Substitutions in a nanobody against a pyridoxamine 5'-phosphate oxidase N-terminal domain-containing protein

Target, the pyridoxamine 5'-phosphate oxidase N-terminal domain-containing protein from Eubacteriales: MENVNVVAKYLQDSKVWYLATNGEAGPDVRPMGIAIPYNGKLYFILAKPMNLHKQLQIDGKVAISAYYDEKILRLYGAAVLDDTDETKDAFISMSEQIEQMFPKEVIAPYYLKDTKASIGSMGGESESYEF

Starting nanobody, numbered sequentially along the chain: QVQLVETGGGLVQPGGSLRLSCTASGFTFSSNYMNWVRQAPGKGLEWLSGIFPDNGYTYYADSVKGRFTISRDNAKNTLYLQMNSLQPDDTAVYFCAKDIDPEGTLIPLPEFQIWGQGTQVTVSS

This is the structural model for those sequences.
Amino acid sequence: MENVNVVAKYLQDSKVWYLATNGEAGPDVRPMGIAIPYNGKLYFILAKPMNLHKQLQIDGKVAISAYYDEKILRLYGAAVLDDTDETKDAFISMSEQIEQMFPKEVIAPYYLKDTKASIGSMGGESESYEF
Amino acid sequence: QVQLVETGGGLVQPGGSLRLSCTASGFTFSSNYMNWVRQAPGKGLEWLSGIFPDNGYTYYADSVKGRFTISRDNAKNTLYLQMNSLQPDDTAVYFCAKDIDPEGTLIPLPEFQIWGQGTQVTVSS
């Protein structure tokens, strides 16, 4: 199983995960709800008018935290914009929710690179994933 | 505490118009993405339109594009939906909503949106 698929499934199952970024006034963090494995990469999406998009264009380094199924996910990586029609069309076709809430011209797909993640029980063993 | 109060619903004939208002309090309205959703009898929630704080960029579901106009007045903490050319299929309870995130990040899960109590719109002859 690809490491991307393992991490993506955990994030999908958690329903809500938290993305930390470097804001202009210091660290910033917010909940996120979408994680998509696509073409061997882990994607999330946001809209271009969002402040998050501006932050990631300045500094793409991110951290992710989630708690689900008595395990903790911790992830560090770099977010990279994929502003191609092919990716946007794929995501719109995959989900009616995405199609209804994100008009194509404002969608900002991002994937993670240089990613190191761990998923493990609190106080127990963990598994590591790189991609 | 976040509060959203929708007003302006009512009974209207097909082809008619209504303007809905949503008064907001308990958060920084001007920095938040806002949206309108509706629920027709026996159906799930349908997203209709959203408006971003930055430059007021707006977008619409295909079912209402060209007929509905979303707008906001940040000085009055009020969101609007102008509805024209109303048809019987537009009959629903209309809600304004915001993402639970104060920064207006879109979380496309209903449990992470905050809604008002809604206002009934009925379109019939």

All structures and binding effects here were computed rather than measured.

1. Predicted binding after I107V, in CDR3, improved greatly. Isoleucine had rested on target P31, whereas the smaller valine met target M101 in a shifted pose. Binder E103 gained hydrogen bonds to the target backbone at N51 and L52, and binder K65 formed a salt bridge with target E105, although binder L106 left target M50. The benefit probably owed much to this repositioning. This candidate became the working design.

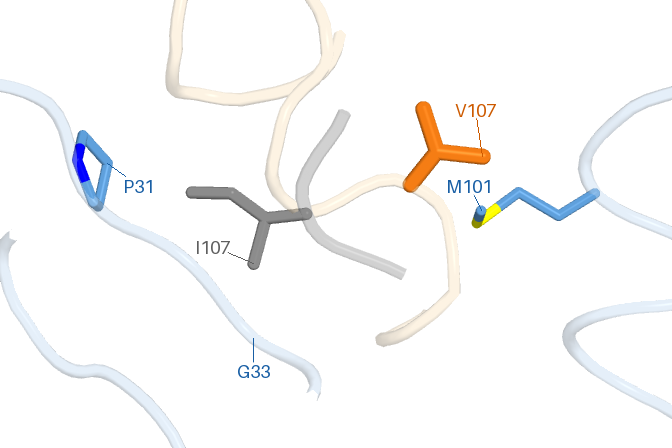
I107V with target P31, G33 and M101, showing the old side chain in gray, the new in orange and target residues in blue. These views use one predicted model apiece and draw its polar contacts as dashes; the description keeps to bonds found in a majority of the models.

2. With E103D, in CDR3, modelled binding suffered. Glutamate had hydrogen-bonded to the backbone of target N51 and L52, while aspartate only grazed M50 and N51. The charge was the same, so shorter reach was the likely problem. E103 stayed.

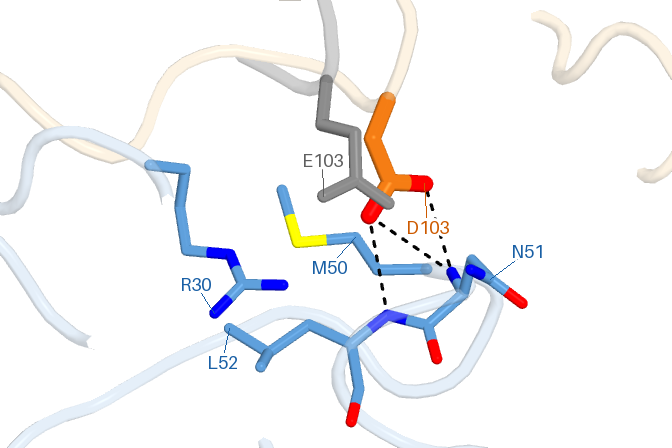
E103D with target R30, M50, N51 and L52.

3. Judged against the working design, V107Y/F112Y in CDR3 conferred better predicted binding. Y107 kept valine's contact with target M101 and added F102, both good partners for an aromatic ring. Binder Y33 and F52 also reached target F102, although the K65 salt bridge was lost. Y112 lay against target V16, as phenylalanine had. Fuller burial of F102 may have helped, but neither substitution was tested alone. Both were carried forward.

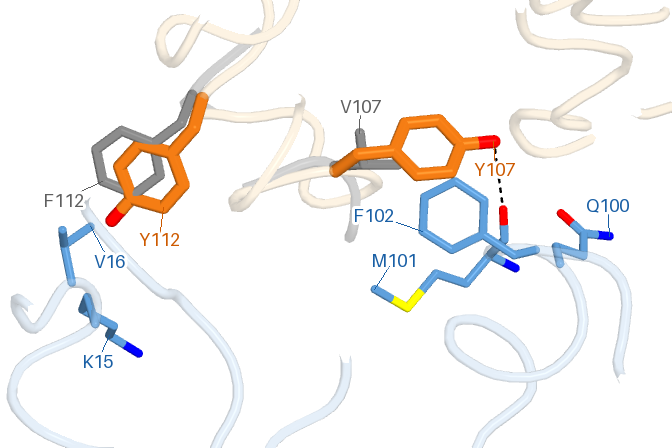
V107Y/F112Y with target V16, M101 and F102.

4. Here P108Y/L109N, in CDR3, lowered computed binding. Y108 traded proline's contact with target M101 for G33 and I34, plus hydrogen bonds to K15 and Q97. The polar N109 lost leucine's hold on target G33 and Q97. The new bonds apparently did not repay the lost packing, and the pair was dropped.

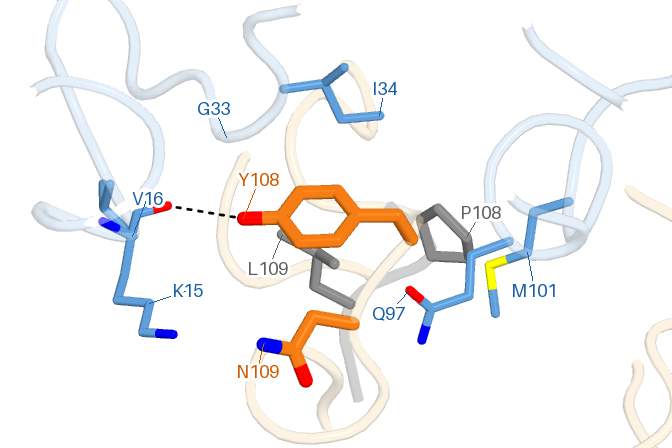
P108Y/L109N with target K15, G33, I34, Q97 and M101.

5. The expected effect of E103D on affinity, now alongside Y107 and Y112, was strongly detrimental. Aspartate still touched target N51 but lost the backbone hydrogen bonds to N51 and L52, again suggesting that length mattered. The working design kept glutamate.

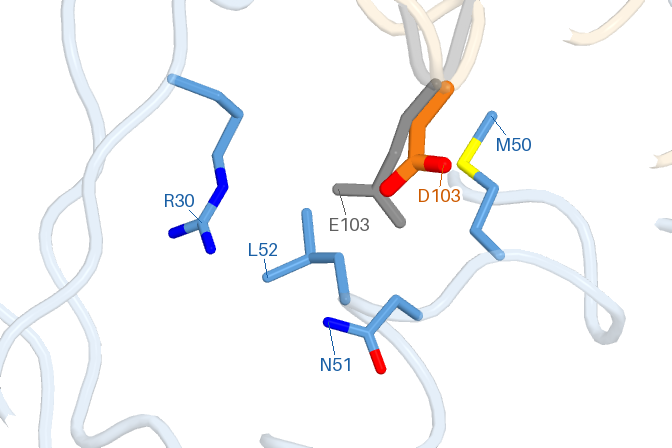
E103D beside target M50, N51 and L52.

6. The binder bearing P108F/Y112F was predicted to engage the target less tightly than the working design. F108 lay against target I34, Q97 and I98 instead of M101, while position 112 stayed on target V16 without its hydroxyl. Even a new salt bridge from binder E111 to target K15 did not compensate, perhaps because the loop missed proline's rigidity. Neither substitution was kept.

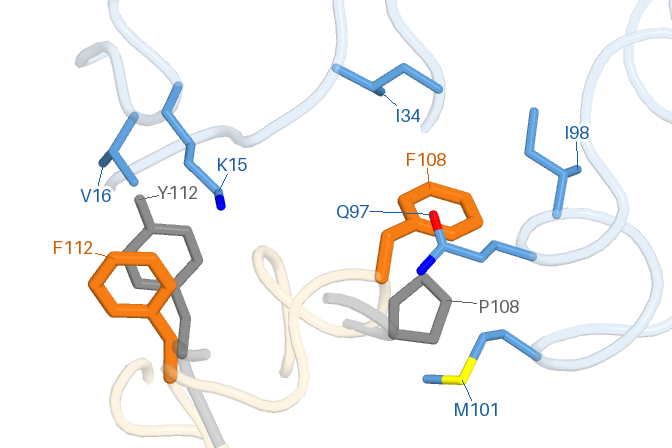
P108F/Y112F with target V16, I34, Q97, I98 and M101.

7. Predicted binding after G104L/Y112R, in CDR3, fell sharply. Leucine reached target F102 where glycine had only brushed M50, but arginine lost the ring's contact with target V16. Binder E103 also lost its hydrogen bond to target N51, and binder D101 left target P31. Either added bulk in the loop or a charge beside valine could have been responsible. The candidate was discarded.

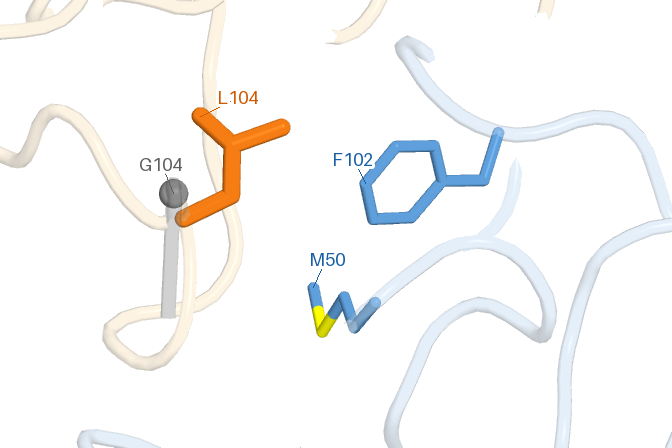
G104L with target M50 and F102.

8. With F52Y/E103D, modelled binding suffered badly. In CDR2, Y52 kept target P49 but exchanged A47 and F102 for M50, and binder Y33 and Y59 also came off target F102. D103 again lacked glutamate's hydrogen bonds. Since E103D alone was already very costly, the added hydroxyl's effect remained unclear. Both were dropped.

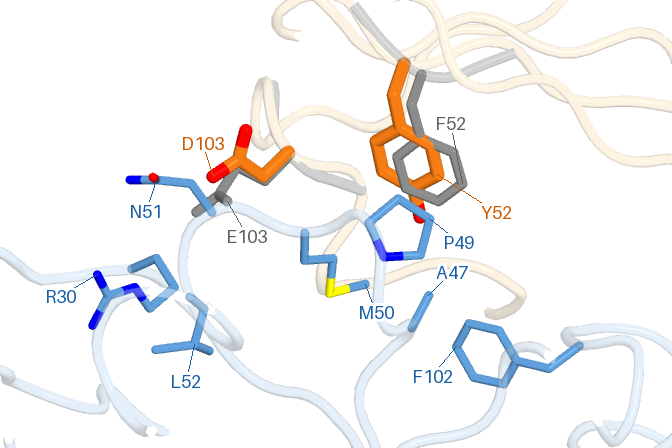
F52Y/E103D with target A47, P49, M50, N51, L52 and F102.

9. Compared with the working design, D101G/L109F in CDR3 gave much weaker predicted binding. Binder D101 had touched target P31, and L109 had covered target G33 and Q97. The candidate could not be placed reliably on the target, so contacts could not explain the result. It was set aside.

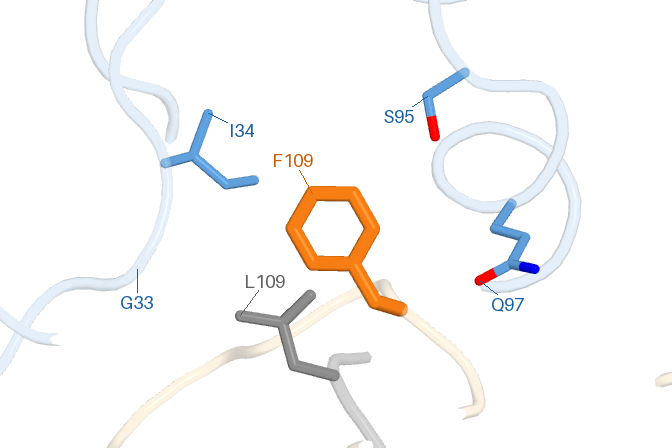
L109F with target G33, I34, S95 and Q97.

10. Here Y59A, in CDR2, reduced computed binding. Tyrosine had spanned target F102 and P103, whereas alanine reached only P103. Binder framework residue W47 picked up both, but seemingly could not stand in for the missing ring. Y59 was retained.

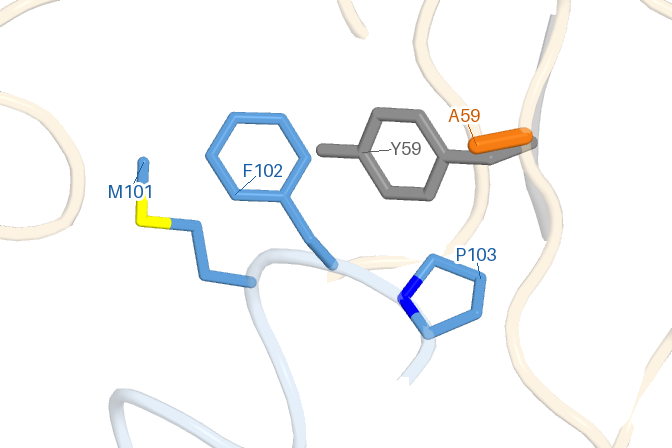
Y59A with target M101, F102 and P103.

11. The expected effect of N55D, in CDR2, on affinity was unfavorable. Asparagine had only skimmed target P49, and aspartate found no stable partner. Binder W47 switched from target Q100 to P103, but the contacts offered no clear explanation. N55 stayed.

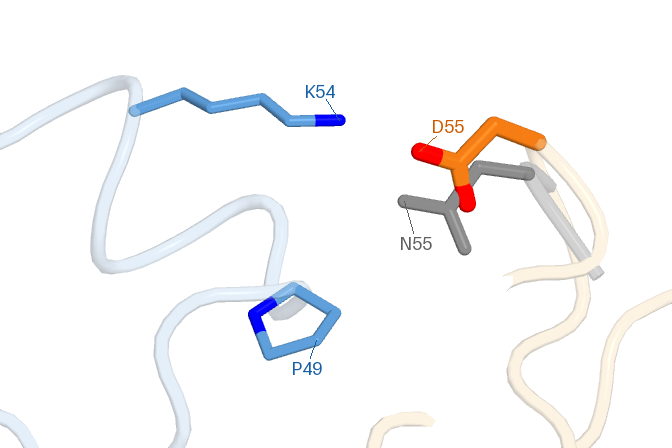
N55D with target P49 and K54.

12. The binder carrying E103D/Y107I was predicted to hold the target far less tightly than the working design. D103 lost the hydrogen bonds to target N51 and L52, and I107 gave up target M101 and F102 with no lasting replacement. CDR3 thus appeared loosened at separate anchors, and the pair was rejected.

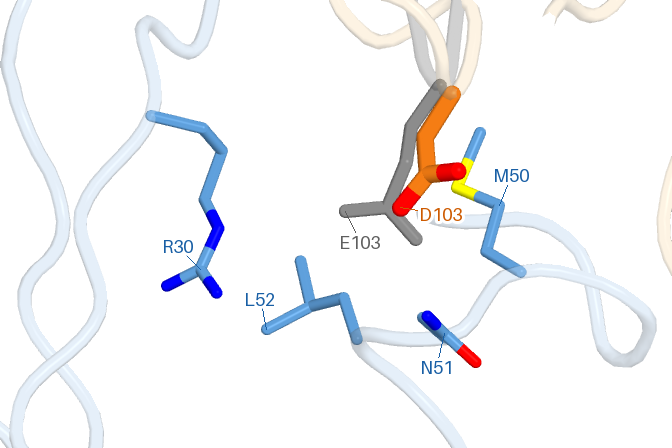
E103D near target R30, M50, N51 and L52.

13. Predicted binding after Y59T/T105I dropped steeply. T59, like alanine, kept target P103 but lost F102. In CDR3, I105 still touched target M32 and M50 but lost R30 and threonine's hydrogen bond to the P31 backbone, consistent with removal of the hydroxyl. Binder Y107 also left target F102. The cost could not be divided between the substitutions, and neither was adopted.

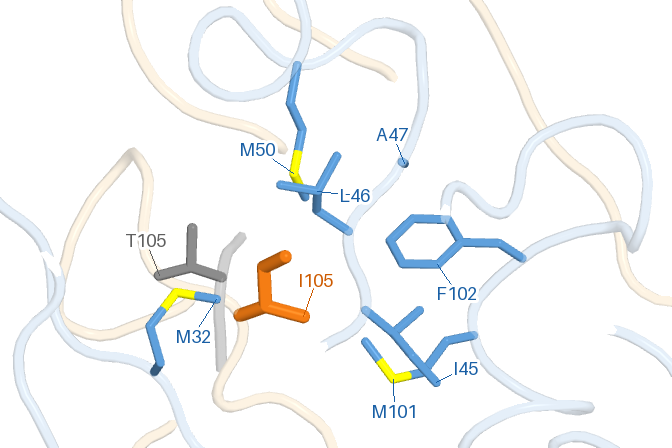
T105I with target M32, A47, M50 and F102.

14. With P108G, modelled binding declined. Proline had leaned on target M101, while glycine made only glancing contact with I34 and Q97. Glycine removes a nonpolar ring and frees the backbone, either of which could have hurt. The working design kept proline.

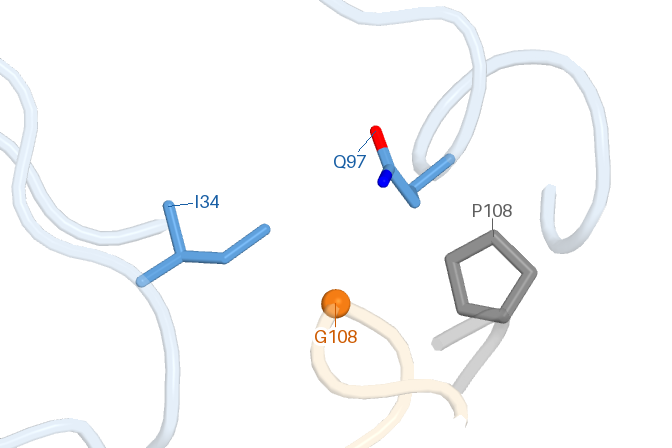
P108G with target I34 and Q97, the old binder overlaid on the new pose.

15. Relative to the working design, L106T in CDR3 conferred greatly diminished predicted binding. Leucine had covered target V16, P31 and M32, and threonine retained only P31. A shorter, more polar side chain probably suited this hydrophobic patch poorly. L106 stayed.

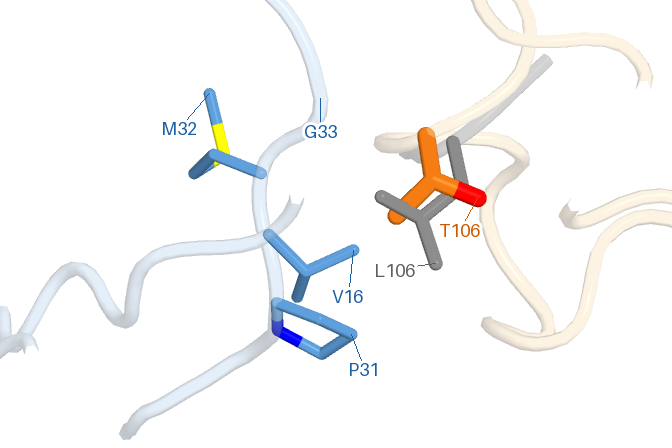
L106T with target V16, P31, M32 and G33.

16. Here Y107I lowered computed binding by a wide margin. Isoleucine sat against target V16, P31 and M32 instead of M101 and F102. Together with valine's earlier gain, this suggested that reaching the M101 side mattered more than hydrophobicity alone. Tyrosine was retained.

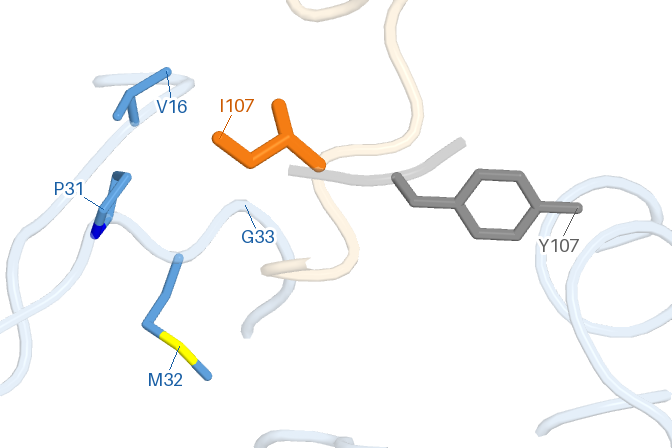
Y107I with target V16, P31 and M32, the old binder overlaid on the new pose.

17. The expected effect of N55M on affinity was severely detrimental. Methionine made no persistent contact where asparagine had grazed target P49. Binder Y57 lost target V106 and binder Y107 lost target F102, although binder D54 gained a salt bridge to target K54. The cause may have been indirect, as local contacts did not explain so large a loss. N55 was kept.

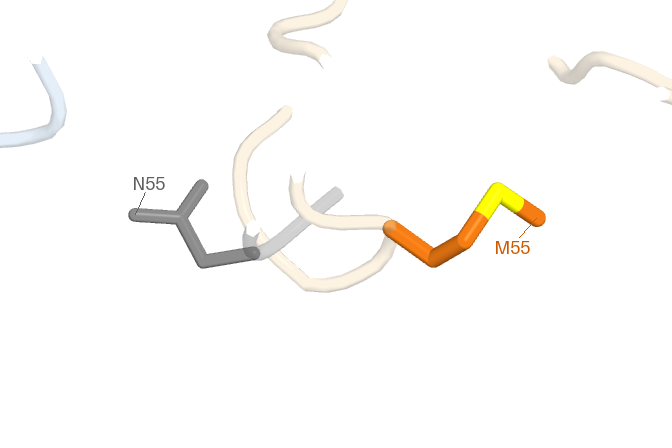
N55M with the old binder overlaid on the new pose and no target residue near enough to draw.

18. The binder bearing E103D/Y107T was predicted to engage the target less tightly than the working design. This time D103 did hydrogen-bond to the backbone of target N51 and L52, so its shorter reach was not an absolute barrier. T107, however, lost target M101 and F102, a plausible source of the deficit. The pair was not adopted.

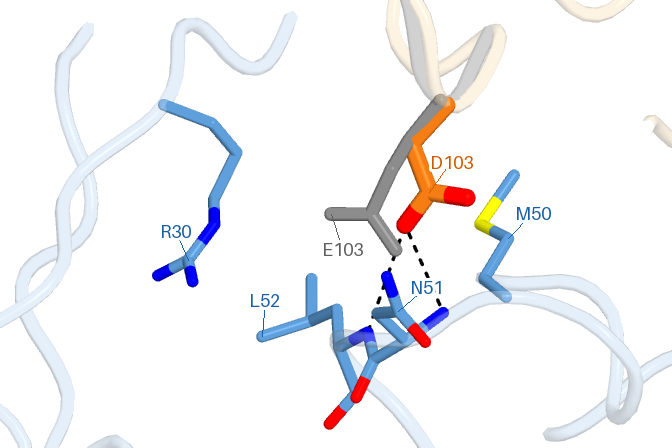
E103D alongside target R30, M50, N51 and L52.

The best design overall was candidate 3, which differed from the start by I107Y/F112Y. It was predicted to bind far better than the starting nanobody, with a confidently modelled interface.

Final sequence: QVQLVETGGGLVQPGGSLRLSCTASGFTFSSNYMNWVRQAPGKGLEWLSGIFPDNGYTYYADSVKGRFTISRDNAKNTLYLQMNSLQPDDTAVYFCAKDIDPEGTLYPLPEYQIWGQGTQVTVSS

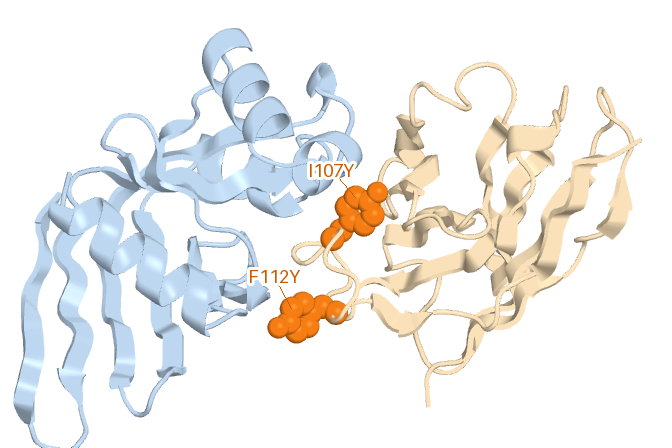
The final complex, with the target in pale blue, the binder in pale orange and the I107Y/F112Y side chains as orange spheres.

The predictions favored aromatic binder side chains around target M101, F102 and P103, supplied by Y33, F52, Y59 and Y107. In CDR3 they also favored leucine at 106 for the target's V16/P31/M32 patch, proline at 108 against target M101, and glutamate at 103 to reach the target backbone at N51 and L52. Support for keeping binder F52, G104, the hydrogen-bonding T105, the hydrophobic L109 and a ring at 112 was less direct, coming from paired substitutions. The changes to avoid were shortening E103, shrinking Y59 or L106, putting isoleucine at 107, replacing P108, and placing aspartate or methionine at 55. Salt bridges gained elsewhere did not rescue predicted binding once the central packing was disturbed.